# Antibody Fv variants against a bacterial DUF5069 domain-containing protein

Target, a DUF5069 domain-containing protein: MATTYPKSPKEEIKGIMYFPRMLDKIRLHARGELHEDYHKNLGAARTADSACCNFLRVDYAELVERVKQSGSDEEILEWCFEKGRRPNEGDLMIWNGFVSKLGWRDFATPILREAKQKLGIKEPPPTKARPGKWKKRAE

Starting Fv, numbered sequentially along each chain: VH: QVQLVQSGAEVKKPGSSVKVSCKASGYTFSDDIISWVRQAPGQGLEWIGGINSDFDTTNYNAKFQGRVTITVDKSTTTAYMELSSLRSEDTAVYFCARHSIDSFGDYFDVWGQGTTVTVSS VL: DIQMTQSPSSLSASVGDRVTITCKASQSIIDFLAWYQQKPGKAPKFLIYAADTLESGVPDRFSGSGSGTDFTLTISSLQPEDFATYFCQQYYSISMTFGQGTKLEIK

Modelled complex:
Amino acid sequence: MATTYPKSPKEEIKGIMYFPRMLDKIRLHARGELHEDYHKNLGAARTADSACCNFLRVDYAELVERVKQSGSDEEILEWCFEKGRRPNEGDLMIWNGFVSKLGWRDFATPILREAKQKLGIKEPPPTKARPGKWKKRAE
Amino acid sequence: QVQLVQSGAEVKKPGSSVKVSCKASGYTFSDDIISWVRQAPGQGLEWIGGINSDFDTTNYNAKFQGRVTITVDKSTTTAYMELSSLRSEDTAVYFCARHSIDSFGDYFDVWGQGTTVTVSS
Amino acid sequence: DIQMTQSPSSLSASVGDRVTITCKASQSIIDFLAWYQQKPGKAPKFLIYAADTLESGVPDRFSGSGSGTDFTLTISSLQPEDFATYFCQQYYSISMTFGQGTKLEIK
Repeated sequence: MATTYPKSPKEEIKGIMYFPRMLDKIRLHARGELHEDYHKNLGAARTADSACCNFLRVDYAELVERVKQSGSDEEILEWCFEKGRRPNEGDLMIWNGFVSKLGWRDFATPILREAKQKLGIKEPPPTKARPGKWKKRAE
Repeated sequence: QVQLVQSGAEVKKPGSSVKVSCKASGYTFSDDIISWVRQAPGQGLEWIGGINSDFDTTNYNAKFQGRVTITVDKSTTTAYMELSSLRSEDTAVYFCARHSIDSFGDYFDVWGQGTTVTVSS
Repeated sequence: DIQMTQSPSSLSASVGDRVTITCKASQSIIDFLAWYQQKPGKAPKFLIYAADTLESGVPDRFSGSGSGTDFTLTISSLQPEDFATYFCQQYYSISMTFGQGTKLEIK
């Protein structure tokens, strides 16, 4: 299947929504098959890609290089756990809640939008380093 | 390449309902939030609400809560906005518009051509 | 709701002029601001997001600036096709709002 559109953000692996779509975009782009609409959002600040990488504490450019070395979504996700961190059940609930409501109605909308900006790797790296998922979302 | 094509103009009486369609072509809805924005004659733009087609979740501007229903038919890639209990103040051009779920932005990069709804007695 | 106030409501300018339109938010929206161009009888056309980032295909005579509450759209050398009404939009909150518009007339 040569598709111009990536997998749905609803797809998950080991309970992590969106991650299969992020990998699909990387693979499609590497083959020249990714629709042009998605090119500017590949790993960019203030995107779901950057939020997913920040959630797993991995670097997008390193992830791209890992995907080019082939492997299943599961194998690549385990690599992310090794390089970054392994989320627990609470982390997955929050992340999946975030994905299902991207740019949408949230409990503390102004605060969450600022946290999404910081999760998107925008802003000075010194004091805005992300020690944990909860503090960055709460801003 | 991506297009949103809306249904034709409507003339309605006060107290009735209108349902406007917005068909996507050139892509699927699995990537987007589809929103509805209206513009009364000589006025600015007003967001009505939107739907995330993947999760079937909706948000509405509180001004329209209770009178508006936004839905999607995934098999036809068509979004719908139904506004009930119409008043003359609801006379406007109604636009559908999208934004990508992949970017952190509720800005609208693709717009439908607009549907004129006229409410008169 | 976050109120967006544009200035001026209308202005007249000649081809080749530099024009500036401002947009003021009732509270900080950081840089979650978009600009649109709308010609009579047409849907809005997306120009700028994140206050200063041009959408693909938008002429580079358009630029945006600002953060917090004060934002500016600039057209560096006005062309005949730039006659339109311009709107800002905040997307900082889910209850997104638009400015009332600035009508740019070529004179």

All complexes here are computer models, and every outcome is a prediction drawn from them rather than a measurement.

## CDR-H1 and CDR-H2

The first candidate carries VH Thr28Asn, at a CDR-H1 position where threonine only grazes target Tyr5. Predicted affinity rises, and this becomes the working design. The asparagine rests against Tyr5, and VH Asp54 gains a salt bridge to target Lys10, while VH Gly26 and Tyr27 lose their backbone hydrogen bonds to target Tyr5. A flat amide may fit that aromatic ring better than a branched threonine does.

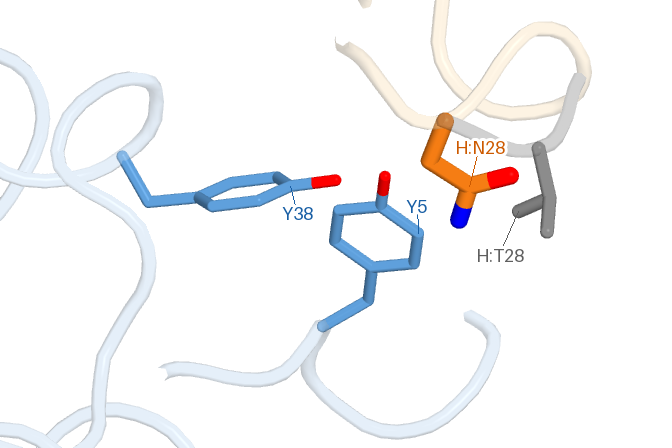
VH Thr28Asn beside target Tyr5 and Tyr38, with the old side chain in gray, the new one in orange and target residues in blue. In every panel, a dashed line is a polar contact in that particular model; the description keeps to bonds found in a majority of the models.

VH Asp54Met replaces the CDR-H2 aspartate that holds target Lys10 through that salt bridge and a backbone hydrogen bond. The substitution is computed to be favorable and is carried forward. In a shifted pose, methionine keeps the hydrogen bond and lies against target Pro9 and Lys10. Covering the proline ring and the lysine's hydrocarbon stem is probably worth more here than pairing charges.

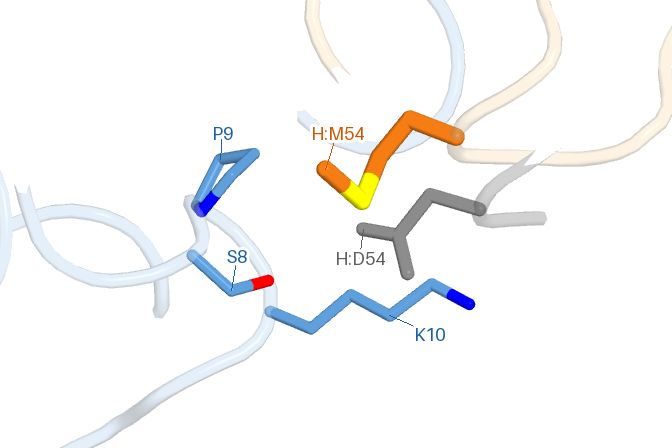
VH Asp54Met with target Ser8, Pro9 and Lys10.

VH Asn52Ser shortens a side chain that hydrogen-bonds to the backbone of target Leu102 and leans on target Trp104. The change is predicted to be neutral, so the asparagine stays. The pose shifts, and serine retains the Trp104 contact without the hydrogen bond, which suggests that this bond adds little.

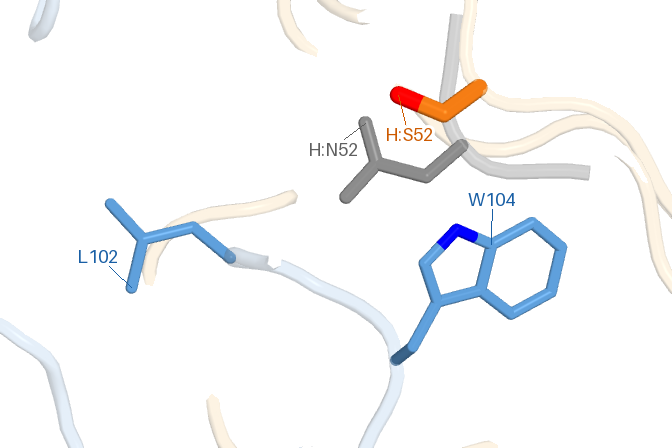
VH Asn52Ser with target Leu102 and Trp104.

VH Asn28Ile exchanges the asparagine resting on target Tyr5 for a nonpolar residue. This candidate is expected to be a weaker binder and is set aside. Isoleucine still meets Tyr5 and adds a backbone hydrogen bond to it, while a shift in pose brings VH Phe104 onto target Trp134 and pairs VH Asp109 with target Lys40. These gains do not explain the result. Threonine and isoleucine both branch at the beta carbon, a shape this position may accommodate less well than asparagine.

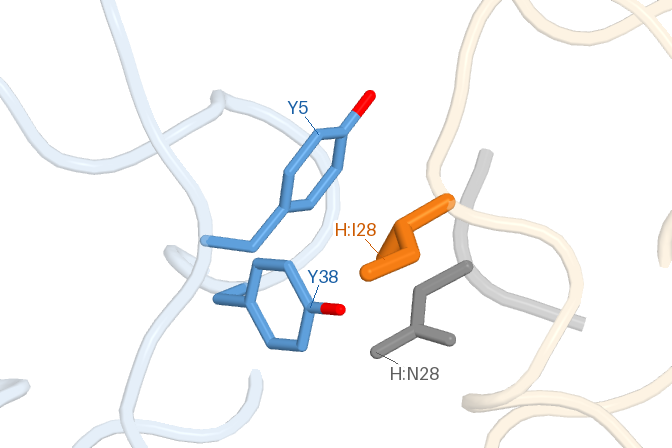
VH Asn28Ile with target Tyr5 and Tyr38.

VH Ile33Thr alters a CDR-H1 residue lying against target Gly103 and Trp104. Predicted affinity holds about level, and the working design keeps isoleucine. Threonine reaches only Trp104, which gains contacts from VH Trp47 and Thr57 but loses that of VH Asn52. VH Asp32 also comes close to the like-charged target Asp37. The gains and losses may cancel.

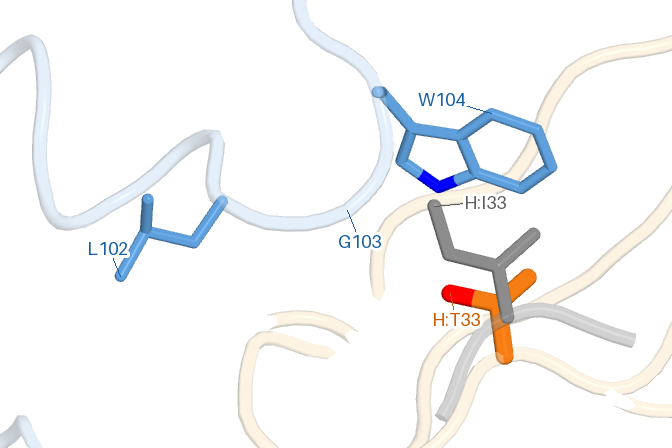
VH Ile33Thr with target Leu102, Gly103 and Trp104.

## The VL loops and the VH aromatics

The next candidate combines VH Phe55Trp + VL Ile94Ala. The phenylalanine sits among target Lys10, Met17, Val99 and Ser100, and the CDR-L3 isoleucine meets target Arg105 and Asp106. The pair is predicted to be neutral and is not adopted. Tryptophan keeps only the Lys10 and Ser100 contacts, and alanine scarcely reaches its target neighbors. The altered pose may compensate by placing VH Thr57 against target Trp104 and bridging VH Asp109 to target Lys40.

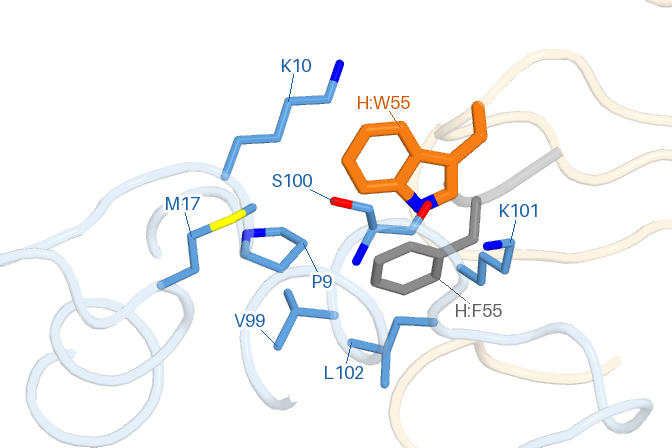
VH Phe55Trp with target Pro9, Lys10, Met17 and Val99 through Leu102.

VL Ala50Asp puts a charge at a CDR-L2 position that has no consistent contact with the target. The modelled interface is about as good as before, so alanine remains. The pose moves, and the aspartate forms a salt bridge with target Arg46. That arginine already pairs with VL Asp31 in the starting design, so another acid from this side may add little.

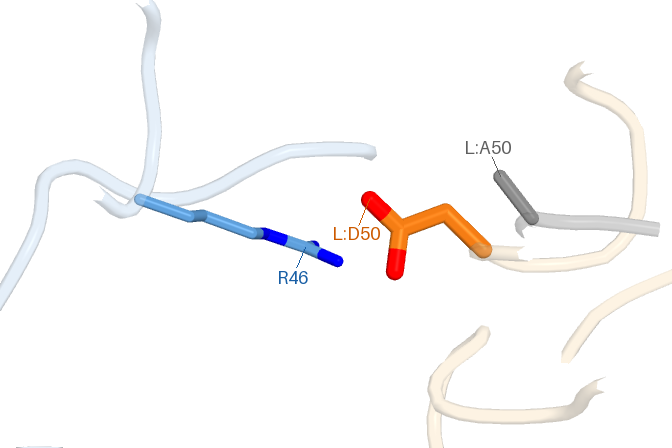
VL Ala50Asp with target Arg46.

VL Phe32Tyr adds a hydroxyl to a CDR-L1 ring that, at this stage, makes no lasting target contact. Predicted affinity is essentially unchanged, and the substitution is dropped. Tyrosine brushes target Arg46 and Ile111, probably too lightly to matter, while VL Ile94 loses touch with target Asp106.

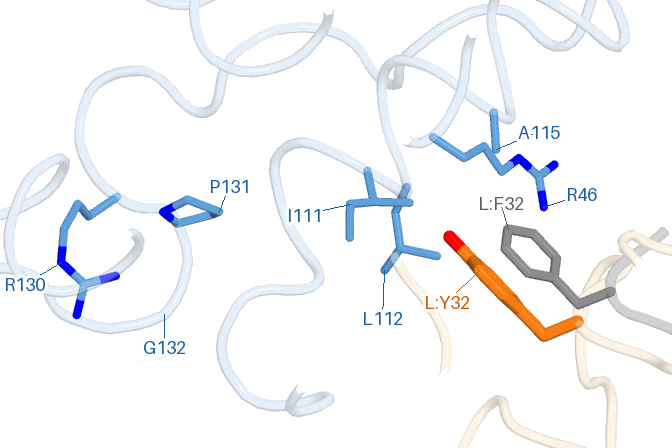
VL Phe32Tyr with nearby target residues, including Arg46, Ile111 and Leu112.

VH Tyr27Ala removes a CDR-H1 ring from a position with only glancing contact to target Tyr5 and Asp37. The substitution is computed to be unfavorable, and tyrosine stays. Alanine has the same faint contacts, while VH Asp32 approaches target Asp37 and VH Asp109 pairs with target Lys40. Direct contacts explain little here; the ring may instead support the shape of its own loop.

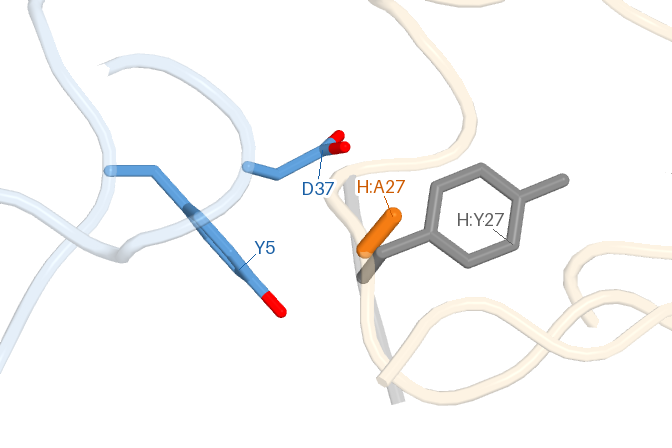
VH Tyr27Ala with target Tyr5 and Asp37.

## CDR-H3 and its VL neighbors

VH Gly105Asp + VH Asp106His changes adjacent CDR-H3 residues. The glycine has no stable partner, and the aspartate only skims target Gly103, Trp104 and Arg105. Predicted affinity rises sharply, and both substitutions enter the working design.

In the new pose, VH Asp105 lies along target Arg46 and forms a salt bridge with it, while VH His106 settles against target Gly103 and Trp104. VH Tyr107 also gains a hydrogen bond to target Lys40. The charge pair and a ring that covers the target's loop could both contribute, but neither substitution is tested alone, so the credit belongs to the pair.

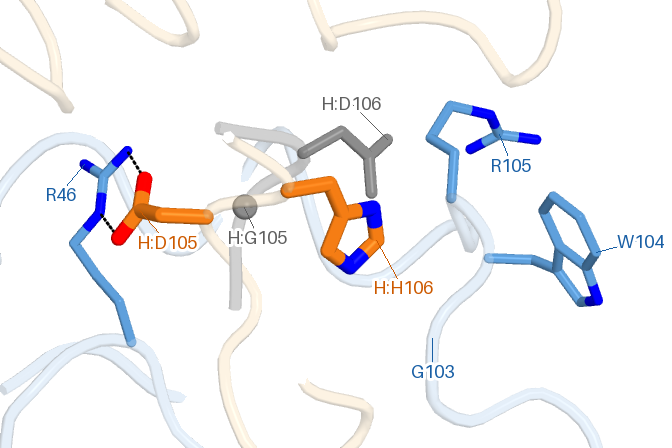
VH Gly105Asp + VH Asp106His with target Arg46, Gly103, Trp104 and Arg105.

VL Ile94Arg replaces the isoleucine that now rests on target Trp104 and Arg105. The candidate is expected to bind about equally well and is not kept. The new arginine contacts only target Arg105, and VH Asp105 fits less closely against target Arg46. Arginine's long stem may partly stand in for isoleucine at what seems a tolerant position.

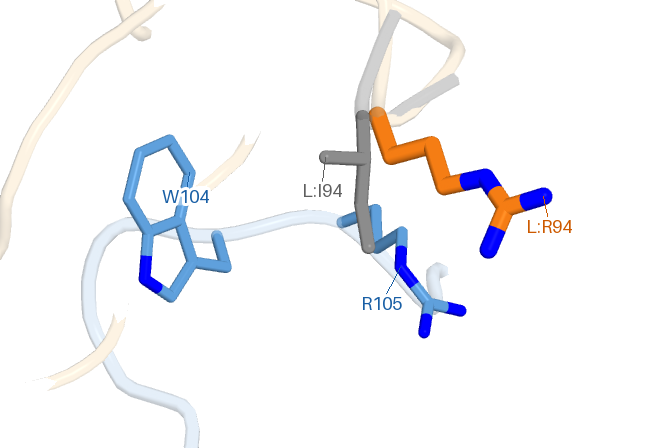
VL Ile94Arg with target Trp104 and Arg105.

VH His106Trp + VL Phe32Leu changes the histidine on target Gly103 and Trp104, together with the phenylalanine that now meets target Arg46 and Thr109. The modelled interface deteriorates, so neither is retained. Tryptophan extends the histidine's contacts to target Arg105, and leucine trades the phenylalanine's partners for target Leu112. VH Ile101 loses target Gly103, VL Ile94 loses target Arg105, and VH Tyr27 loses a backbone hydrogen bond to target Tyr5. Crowding by the larger ring or poorer cover of target Arg46 could be responsible; this candidate cannot separate them.

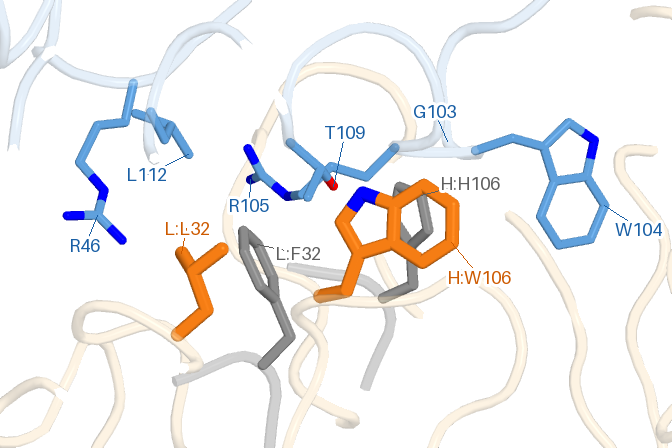
VH His106Trp + VL Phe32Leu with target Arg46, Gly103, Trp104, Arg105, Thr109 and Leu112.

VL Tyr92Leu alters a CDR-L3 residue in marginal contact with target Arg105 and Pro110. It is predicted to be neutral, leaving the working design as it is. Leucine just reaches target Arg105, and VH Asp105 again sits less snugly on target Arg46. This position is probably too peripheral for either side chain to count for much.

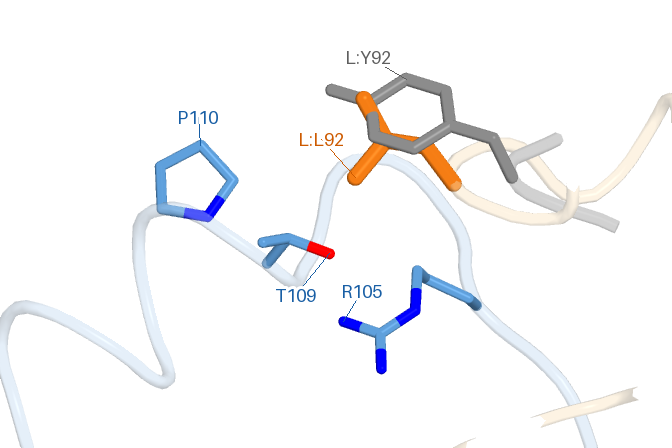
VL Tyr92Leu with target Arg105, Thr109 and Pro110.

## CDR-H1 opposite target Asp37

VH Asp32Phe replaces an aspartate lying close to target Asp37, which is also negatively charged. The substitution is predicted to be beneficial and joins the working design. Phenylalanine lies against Asp37, so the likely gain is the exchange of a repulsion for an uncharged contact. This apparently outweighs VH Asp109 moving near the same target acid and a looser fit of VH Asp105, which keeps its salt bridge to target Arg46.

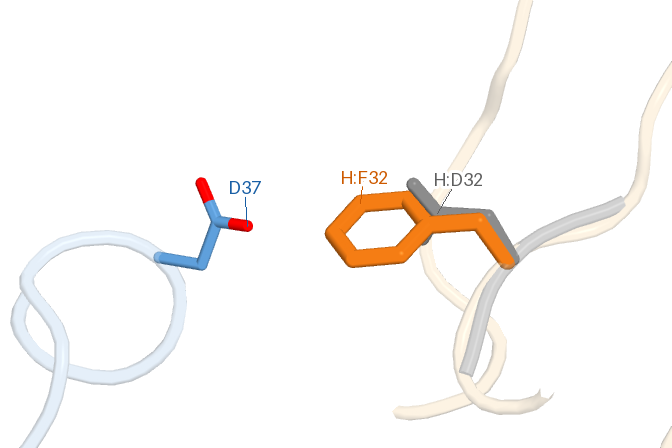
VH Asp32Phe with target Asp37.

## The whole interface

The best design overall carries VH Thr28Asn + Asp32Phe + Asp54Met + Gly105Asp + Asp106His, with VL unchanged. It is expected to be a much stronger binder than the starting Fv, and its interface is modelled with confidence.

Final sequence: VH: QVQLVQSGAEVKKPGSSVKVSCKASGYNFSDFIISWVRQAPGQGLEWIGGINSMFDTTNYNAKFQGRVTITVDKSTTTAYMELSSLRSEDTAVYFCARHSIDSFDHYFDVWGQGTTVTVSS VL: DIQMTQSPSSLSASVGDRVTITCKASQSIIDFLAWYQQKPGKAPKFLIYAADTLESGVPDRFSGSGSGTDFTLTISSLQPEDFATYFCQQYYSISMTFGQGTKLEIK

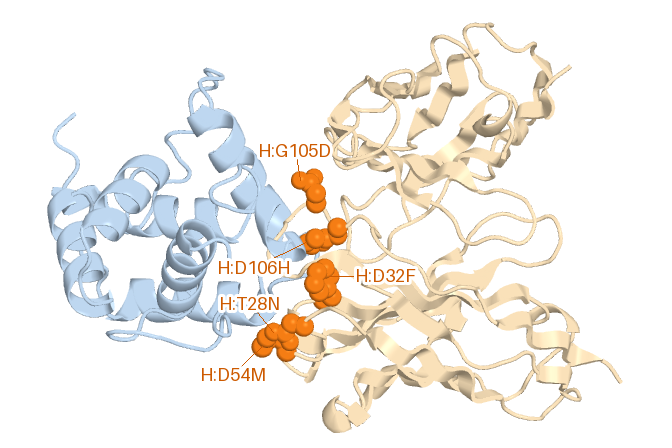
The final complex, with the target in pale blue, the Fv in pale orange and side chains that differ from the start as orange spheres.

The predictions favor acids facing the target's basic residues: VH Asp31 at target Arg21, VH Asp102 at target Arg21 and Lys25, VH Asp105 and VL Asp31 at target Arg46, and VL Glu55 at target Lys40. VH Phe104 spans target Arg46 through Ala48, Ala51 and Phe98. Of these binder positions only VH 105 is varied, so the roles of the others rest on modelled contacts. The largest predicted gain comes from VH Asp105 together with VH His106, whose ring covers target Gly103 and Trp104.

Elsewhere the models favor uncharged side chains: asparagine at VH 28 against target Tyr5, methionine at VH 54 over target Pro9 and Lys10, and phenylalanine at VH 32 beside target Asp37. They argue against an acid at VH 32, beta branching at VH 28, loss of the VH Tyr27 ring, and tryptophan at VH 106 combined with leucine at VL 32. Substitutions made in VL alone leave predicted affinity about level, even when they add a salt bridge.